The target is a DUF2267 domain-containing protein from Agrobacterium.

Target sequence: MAALEKSQAGSRLMTVPEDYRNASDDFEAFLLDLRDISGLQTTHQCYTMLQGVFQVFRRRLDVADAARFVSKLPLLLGALFISDWDIAEPLRPFVQIDAMNREVKTLRHNHNVSVDDAIQCVSQALRRDMGELGLSEALRDLPPEASNFWSL

Starting minibinder sequence: MVEVVIELFEVKAKAKEEGDSEEEILEKAIDVAEEMLEEIDDPDDEDAKFLRAVIVLLNAELEDLNQ

Structure prediction before any mutation:
């Protein structure tokens, strides 16, 4: 949120590409849905929770699978997914969803505002934004554990 | 788009392996994204749209790092 807001504010006299402006509006709507689903107070808290969920998921994908996933996401979700990538980490296996939700909380050590079911909340928000078919398409060529991650 | 994502990953991975700072890694990723964007003639190309968004986000991260 802050990074997107800064880029918008800094473009006083410059033309922001229309595709970026439209994508920014779509992303804000996604965060509002995530706020409603999660019960968090602000879209900033939703943004940081989303980053954590994406980091936990991304740690389980090799670069080719991550690229396939990104290619099917709405524009700014995809851009966010890869811009905050920590490439130093070795691949981790998919584990029980409760354990992965605890990983999301750990990644937010400075804030500790993530909910216990962060992955499920983001999954529901993605389904609202992309539809069931859109999410299924994004997961089609990935390992079956990736589909299980977003299953609820 | 898959190829764009892989190239951005590879640039960042190489820079980190060479011991570049976080700032230098971001600068190199931005440079490569801009180079790839410049080679795309169609402004409505899906890769071009994606690269413009990535460049905005990477510049914002670089600006935050320098504060």
């Amino acid at each position: 949120m802050a990074a997107l807001e800064k880029s918008q504010a800094g473009s006083r006299l410059m033309t922001v590409p229309e595709d970026y402006r439209n994508a920014s509006d779509d992303f804000e709507a996604f965060l509002l849905d995530l706020r409603d689903i999660s019960g968090l107070q602000t879209t900033h808290q939703c943004y940081t929770m989303l980053q954590g969920v994406f980091q936990v998921f991304r740690r389980r994908l090799d670069v080719a699978d991550a690229a396939r996933f990104v290619s099917k996401l709405p524009l700014l979700l995809g851009a966010l997914f890869i811009s905050d990538w920590d490439i130093a980490e070795p691949l981790r296996p998919f584990v029980q969803i409760d354990a992965m939700n605890r990983e999301v909380k750990t990644l937010r050590h400075n804030h500790n505002v993530s909910v216990d079911d962060a992955i499920q909340c983001v999954s529901q928000a993605l389904r609202r934004d992309m539809g069931e078919l859109g999410l299924s398409e994004a997961l089609r060529d990935l390992p079956p554990e990736a589909s299980n991650f977003w299953s609820l | 788009m898959v190829e764009v994502v892989i190239e951005l990953f590879e640039v960042k991975a190489k820079a980190k392996e060479e011991g570049d700072s976080e700032e230098e890694i971001l600068e190199k990723a931005i440079d490569v994204a801009e180079e790839m964007l410049e080679e795309i003639d169609d402004p409505d190309d899906e890769d071009a749209k994606f690269l413009r968004a990535v460049i905005v986000l990477l510049n914002a991260e670089l600006e935050d790092l320098n504060q």

Every structure and effect reported here rests on a computed prediction of the interface, not on measurement.

The first round mutates the binder's Val54 to Ala and Ala60 to Asp, and predicted affinity falls. Val54, in helix 3, lies against target Ala79 and Ile82, whereas the shorter alanine only grazes Ala79. Asp60 keeps the contact with target Ala3. Lost hydrophobic packing is a plausible cause, though the two mutations are not separated. The starting design remains the reference, the best design so far.

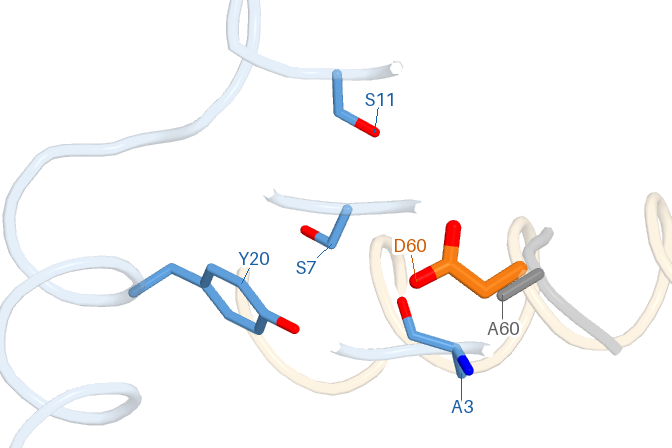
Ala60 to Asp near target Ala3, Ser7, Ser11 and Tyr20, with the old side chain gray, the new one orange and target residues blue. The close-ups each come from a single predicted structure, whose polar contacts are dashed; the text goes by what most predictions agree on, which may be fewer bonds.

Round 2 combines Ile6 to Leu, Lys12 to Leu, Arg52 to Phe and Ala53 to Leu, a set that is expected to hurt. Phe52 and Leu53 both touch more of the target, around its Tyr20. However, the salt bridge from Arg52 to target Asp19 disappears, as does the hydrogen bond from Lys12 to the backbone of target Ser83, and the binder shifts position. The polar losses may outweigh the added packing.

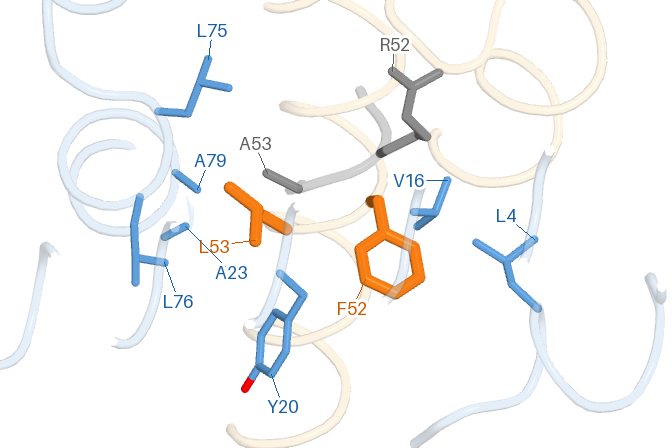
Ala53 to Leu and Arg52 to Phe, with target Leu4, Val16, Tyr20, Ala23, Leu75 and Leu76.

In round 3, Val2 to Asp leaves predicted affinity about where it was. At the start of helix 1, valine touches target Ala67 and Arg68, and aspartate retains only Ala67. Binder Asp64 also loses its salt bridge to target Lys6, at little apparent cost. The mutation is not kept.

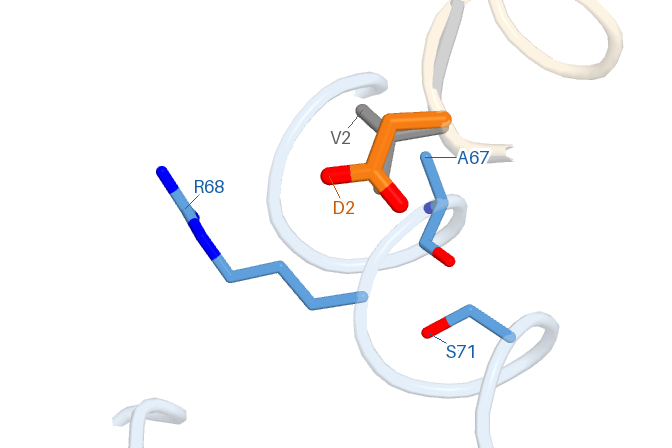
Val2 to Asp beside target Ala67, Arg68 and Ser71.

Round 4 pairs Met1 to Ser with Glu61 to Arg, and predicted binding is essentially unchanged. Glu61 sits near the like charge of target Asp84, while arginine forms a salt bridge there and a hydrogen bond to the backbone of target Ser83. Serine, meanwhile, gives up most of methionine's contact with target Val70 and Ser71. Gain and loss may cancel, and the reference stands.

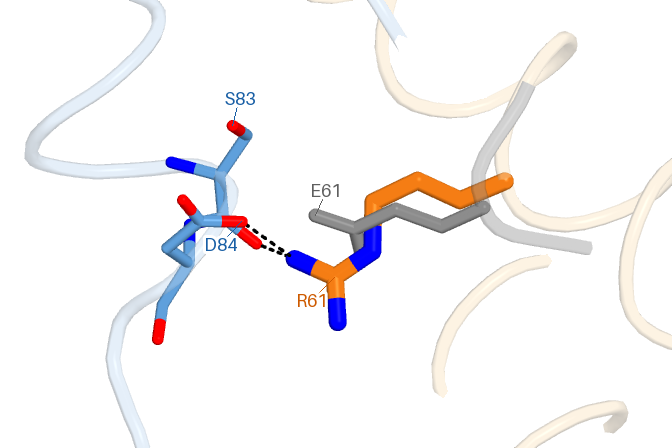
Glu61 to Arg beside target Ser83 and Asp84.

With Phe9 to Lys, Phe50 to Leu, Arg52 to Leu and Leu57 to Gly in round 5, predicted affinity falls sharply. The binder can no longer be placed reliably, so only the old contacts offer clues. Phe9 meets target Val63, Trp85 and Ile87, Phe50 fills a nonpolar patch, Arg52 pairs with target Asp19, and Leu57 covers target Leu4 and Ala79. Disturbing them all probably removes too much support.

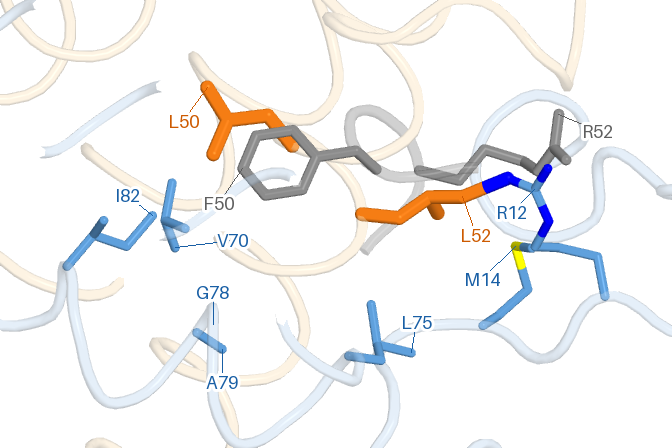
Phe50 to Leu and Arg52 to Leu, with target Arg12, Met14, Val70, Leu75 and Ile82.

Round 6 makes one mutation, Phe50 to Tyr, which is predicted to diminish binding greatly. The phenyl ring, on helix 3, nestles among target Val70, Leu75, Gly78, Ala79 and Ile82. Tyrosine adds only a hydroxyl, yet no dependable binding arrangement emerges. The patch probably lacks either room for that group or a hydrogen-bonding partner to offset its burial.

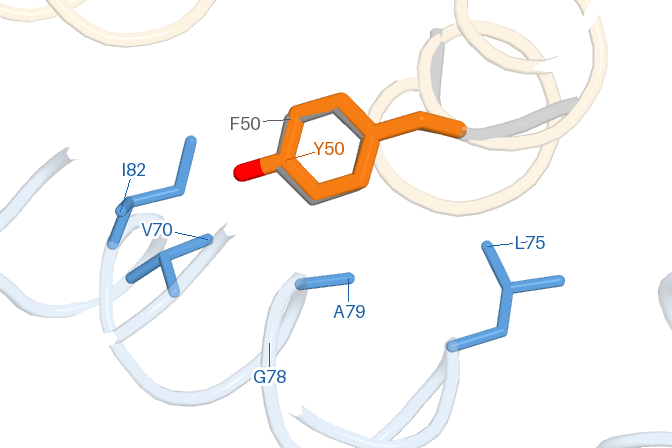
Phe50 to Tyr among target Val70, Leu75, Gly78, Ala79 and Ile82.

Lys49 to Arg and Asp64 to Glu, in round 7, give a lower predicted affinity. Lys49 rests against target Asp19, but arginine merely brushes it and target Leu75. Glu64 does not maintain the salt bridge to target Lys6. Both mutations conserve charge, which suggests that side-chain length or shape matters at one or both sites.

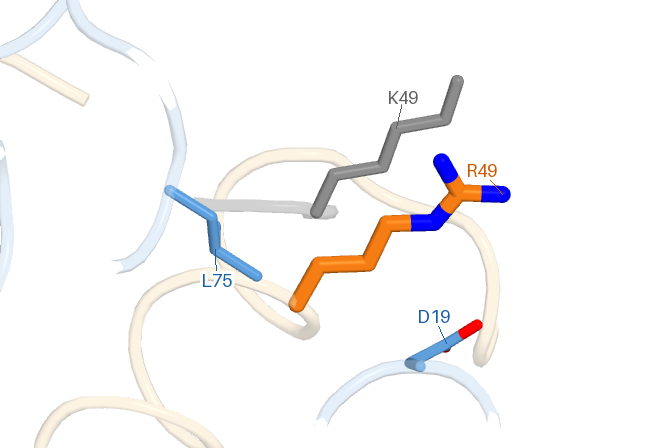
Lys49 to Arg near target Asp19 and Leu75.

Round 8 introduces Val5 to Phe and Ala60 to Ile, which are expected to hurt badly. In the reference, Val5 fits against target Ala67 and Val70, and Ala60 against target Ala3. The larger side chains may crowd the interface, but the modelled complex is too uncertain to show a clash at either position.

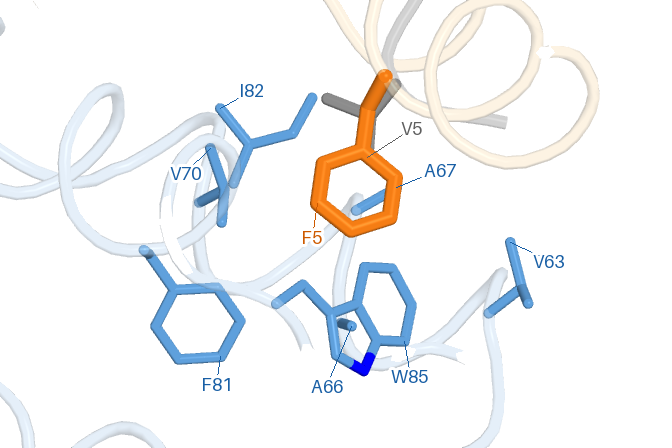
Val5 to Phe with target Val63, Ala66, Ala67, Val70, Phe81, Ile82 and Trp85.

In round 9, the mutations are Val5 to Ile, Phe9 to Leu, Leu57 to Ile and Ala60 to Asp, and predicted affinity falls. Ile5 adds a contact with target Ser71. Against that, position 9 loses target Val63 and Ile87, position 57 loses target Leu4, and position 60 leaves target Ala3. Thinner packing overall may be responsible, though no single mutation can be blamed.

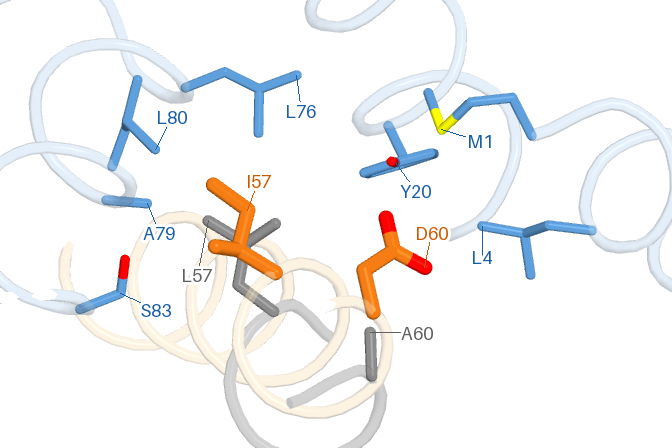
Leu57 to Ile and Ala60 to Asp, with target Leu4, Tyr20, Leu76, Ala79, Leu80 and Ser83.

Round 10 brings Val2 to Glu, Glu22 to Lys, Leu58 to Asp and Glu61 to Leu, and predicted affinity rises. Position 22 in helix 2, previously without a stable partner, now forms a salt bridge with target Asp84, while Leu61 removes a negative charge near that same residue. Binder Lys16 also pairs with target Asp86. Glu2 keeps valine's contacts, and Asp58 largely withdraws from target Ser83. Better charge matching with the target's acidic loop is a likely explanation, although the contributions are not isolated. All four mutations enter the reference.

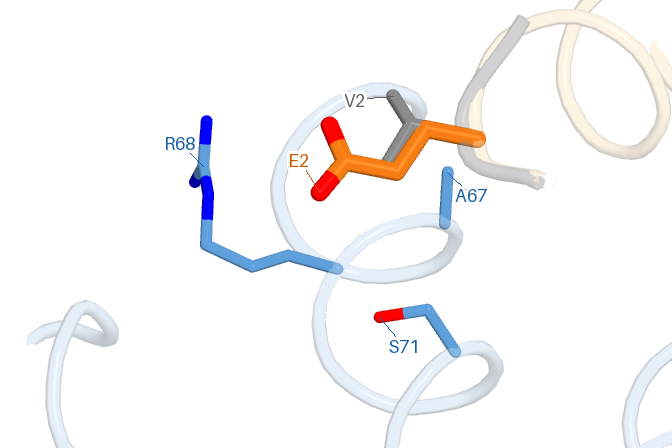
Val2 to Glu beside target Ala67, Arg68 and Ser71.

Glu34 to Arg and Arg52 to Gly, in round 11, are predicted to diminish binding. Position 34 has no lasting contact with the target in either form. Glycine, however, forfeits arginine's contact with target Pro17 and its salt bridge to target Asp19, and tends to destabilize helices. Position 52 is therefore the likelier cause.

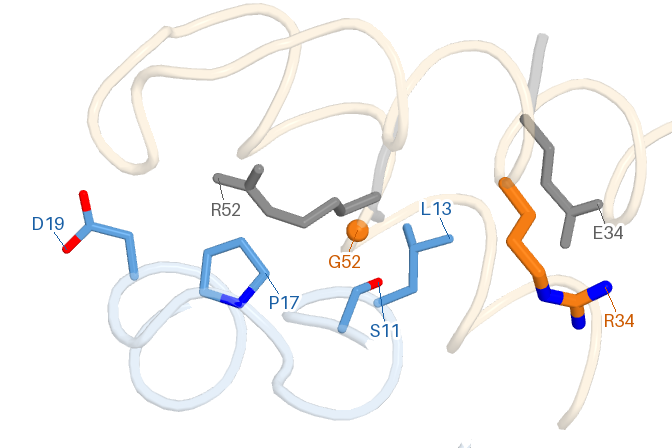
Arg52 to Gly and Glu34 to Arg, with target Ser11, Leu13, Pro17 and Asp19.

Round 12 changes Val54 to Ser, and predicted affinity is much lower. Valine presses against target Ala79, whereas the serine variant finds no well-defined position on the target. Serine is both smaller and polar, so the result agrees with round 1 in suggesting a need for nonpolar bulk here.

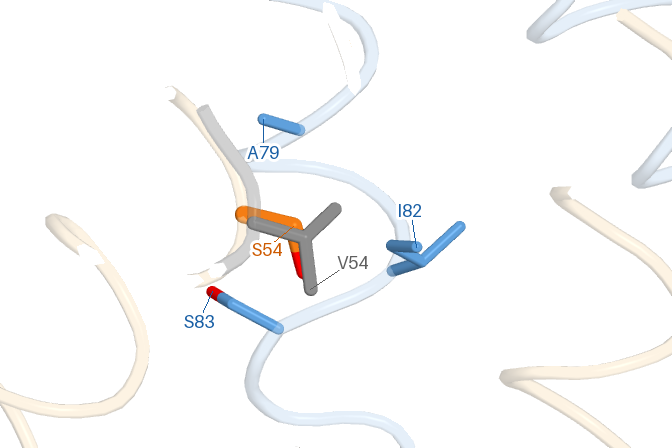
Val54 to Ser near target Ala79, Ile82 and Ser83.

Round 13 combines Met1 to His, Lys16 to Arg, Glu34 to Asp and Glu63 to Leu, with a steep fall in predicted affinity. Arg16 fails to keep the salt bridge to target Asp86, and binder Lys22 loses its own to target Asp84. His1 only skims target Ser71, while positions 34 and 63 remain without steady partners. Losing both links to the acidic loop may account for much of the decline.

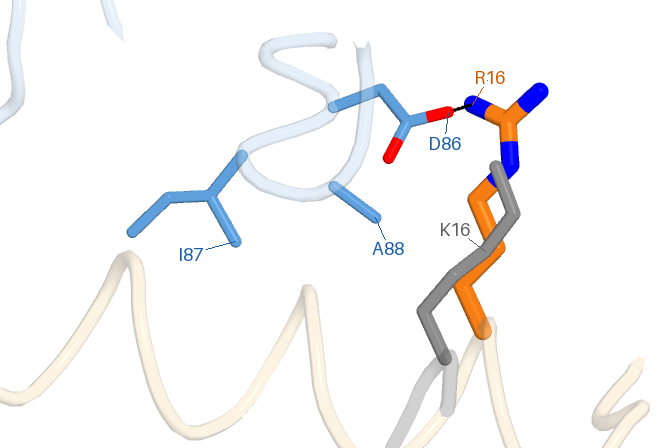
Lys16 to Arg near target Asp86, Ile87 and Ala88.

In round 14, Leu8 to Val, Lys12 to Leu, Glu34 to Arg and Phe50 to Leu are together expected to hurt severely. In the reference, Leu8 and Phe50 both touch target Ile82, and Lys12 donates hydrogen bonds to the backbone of target Ile82 and Ser83. The variant yields no trustworthy complex, but smaller side chains and the loss of the amine would plausibly loosen this whole region.

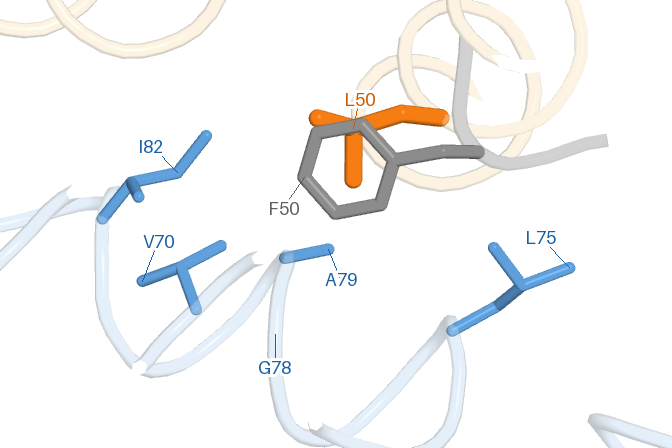
Phe50 to Leu among target Val70, Leu75, Gly78, Ala79 and Ile82.

Val54 to Pro, in round 15, is predicted to diminish binding drastically, and the binder's placement becomes uncertain. Proline lacks the backbone amide hydrogen that a helix relies on. Beyond altering the contact with target Ala79, it probably distorts helix 3, which also carries Phe50.

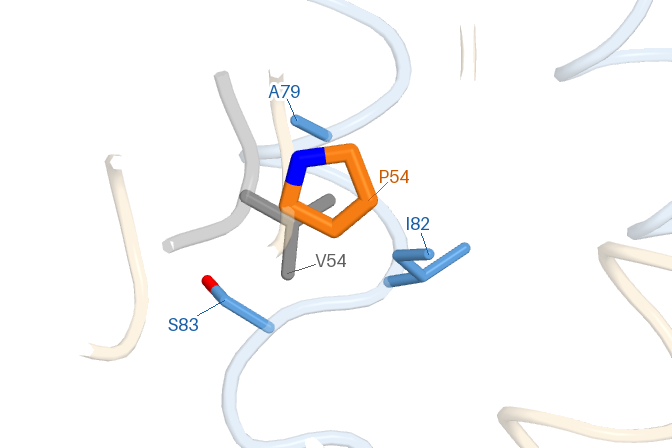
Val54 to Pro near target Ala79, Ile82 and Ser83.

Round 16 pairs Phe9 to Leu with Ala13 to Leu, and predicted affinity is higher. Leu9 keeps target Val63 and exchanges target Trp85 for Ile82. One turn along helix 1, Leu13 reaches target Ala88 as well as the Ile87 that alanine touched. The pair may follow the target's surface more closely, even though binder Lys22 loses its salt bridge. Leu9 also featured in the unfavorable set of round 9, so it cannot be assumed to help alone. Both mutations are carried forward.

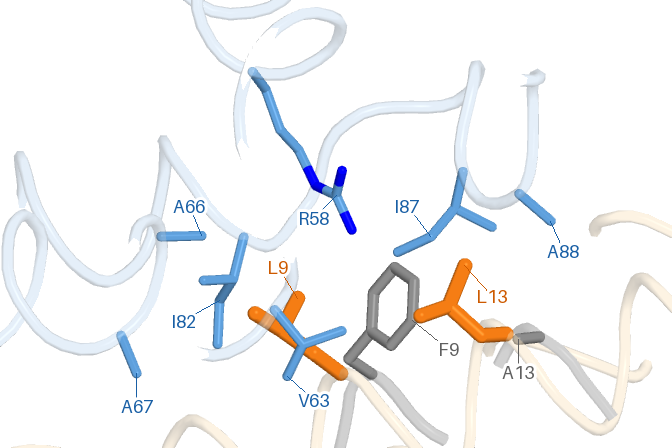
Phe9 to Leu and Ala13 to Leu, with target Val63, Ala66, Ala67, Ile82, Ile87 and Ala88.

In round 17, Asp44 to Glu makes no appreciable difference to predicted affinity. This loop position has no stable target contact with either side chain. The bridge from binder Lys22 to target Asp84 reappears without evident benefit, hinting that it contributes little by itself. The reference keeps Asp44.

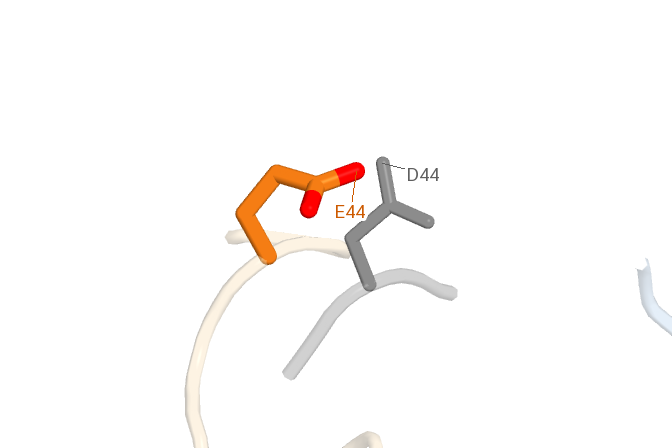
Asp44 to Glu, with no target residue close enough to be drawn.

Round 18 mutates Ala53 to Leu, which is predicted to boost binding. Alanine touches target Tyr20 and Leu75, and leucine extends to target Ala23 and Leu76 as well, apparently filling spare hydrophobic space between target helices. Leu53 made the same contacts in round 2, which suggests that its companion mutations caused that decline, although the reference has since changed. Leu53 is retained.

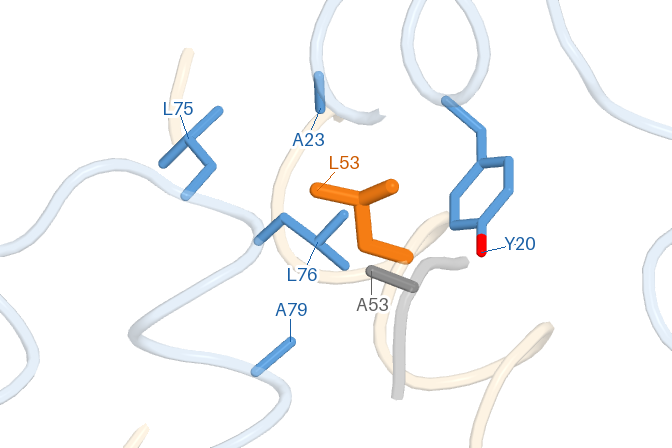
Ala53 to Leu among target Tyr20, Ala23, Leu75, Leu76 and Ala79.

The design from round 18 is the best overall, with a confidently modelled interface and a far higher predicted affinity than the start. It carries Val2 to Glu, Phe9 to Leu, Ala13 to Leu, Glu22 to Lys, Ala53 to Leu, Leu58 to Asp and Glu61 to Leu.

Final sequence: MEEVVIELLEVKLKAKEEGDSKEEILEKAIDVAEEMLEEIDDPDDEDAKFLRLVIVLDNALLEDLNQ

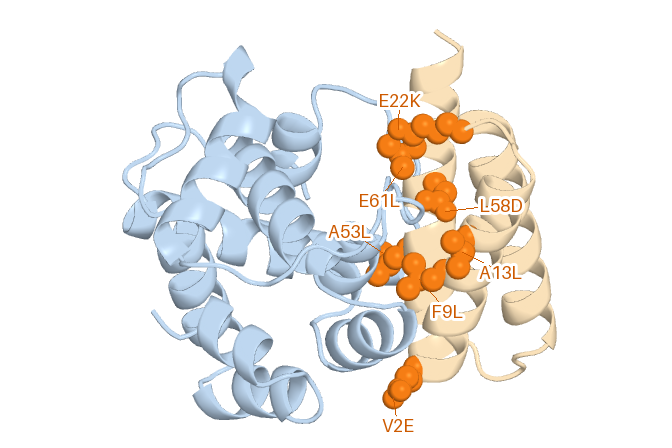
The whole final complex, with the target pale blue, the binder pale orange and side chains that differ from the start as orange spheres.

For this target, the predictions favor a closely fitted hydrophobic center on binder helix 3. Phe50 occupies the patch bounded by target Val70, Leu75 and Ile82, Val54 covers target Ala79, and Leu53 reaches between target Tyr20 and Leu76. Helix 1 extends this surface with medium-sized aliphatic side chains: Val5 against target Ala67 and Val70, and leucines at 9 and 13 against target Val63 and Ile87, respectively.

Around that center, the favored designs offer complementary charge. Arg52 pairs with target Asp19, Lys16 and Lys22 face target Asp86 and Asp84, and position 61 carries no acid, while Lys12 hydrogen-bonds to the target backbone. The clearest things to avoid are tyrosine at binder position 50 and serine or proline at 54. Less directly, the combined mutations argue against leucine at 50, an aromatic ring at 5, and replacing Lys12, Lys16 or Arg52.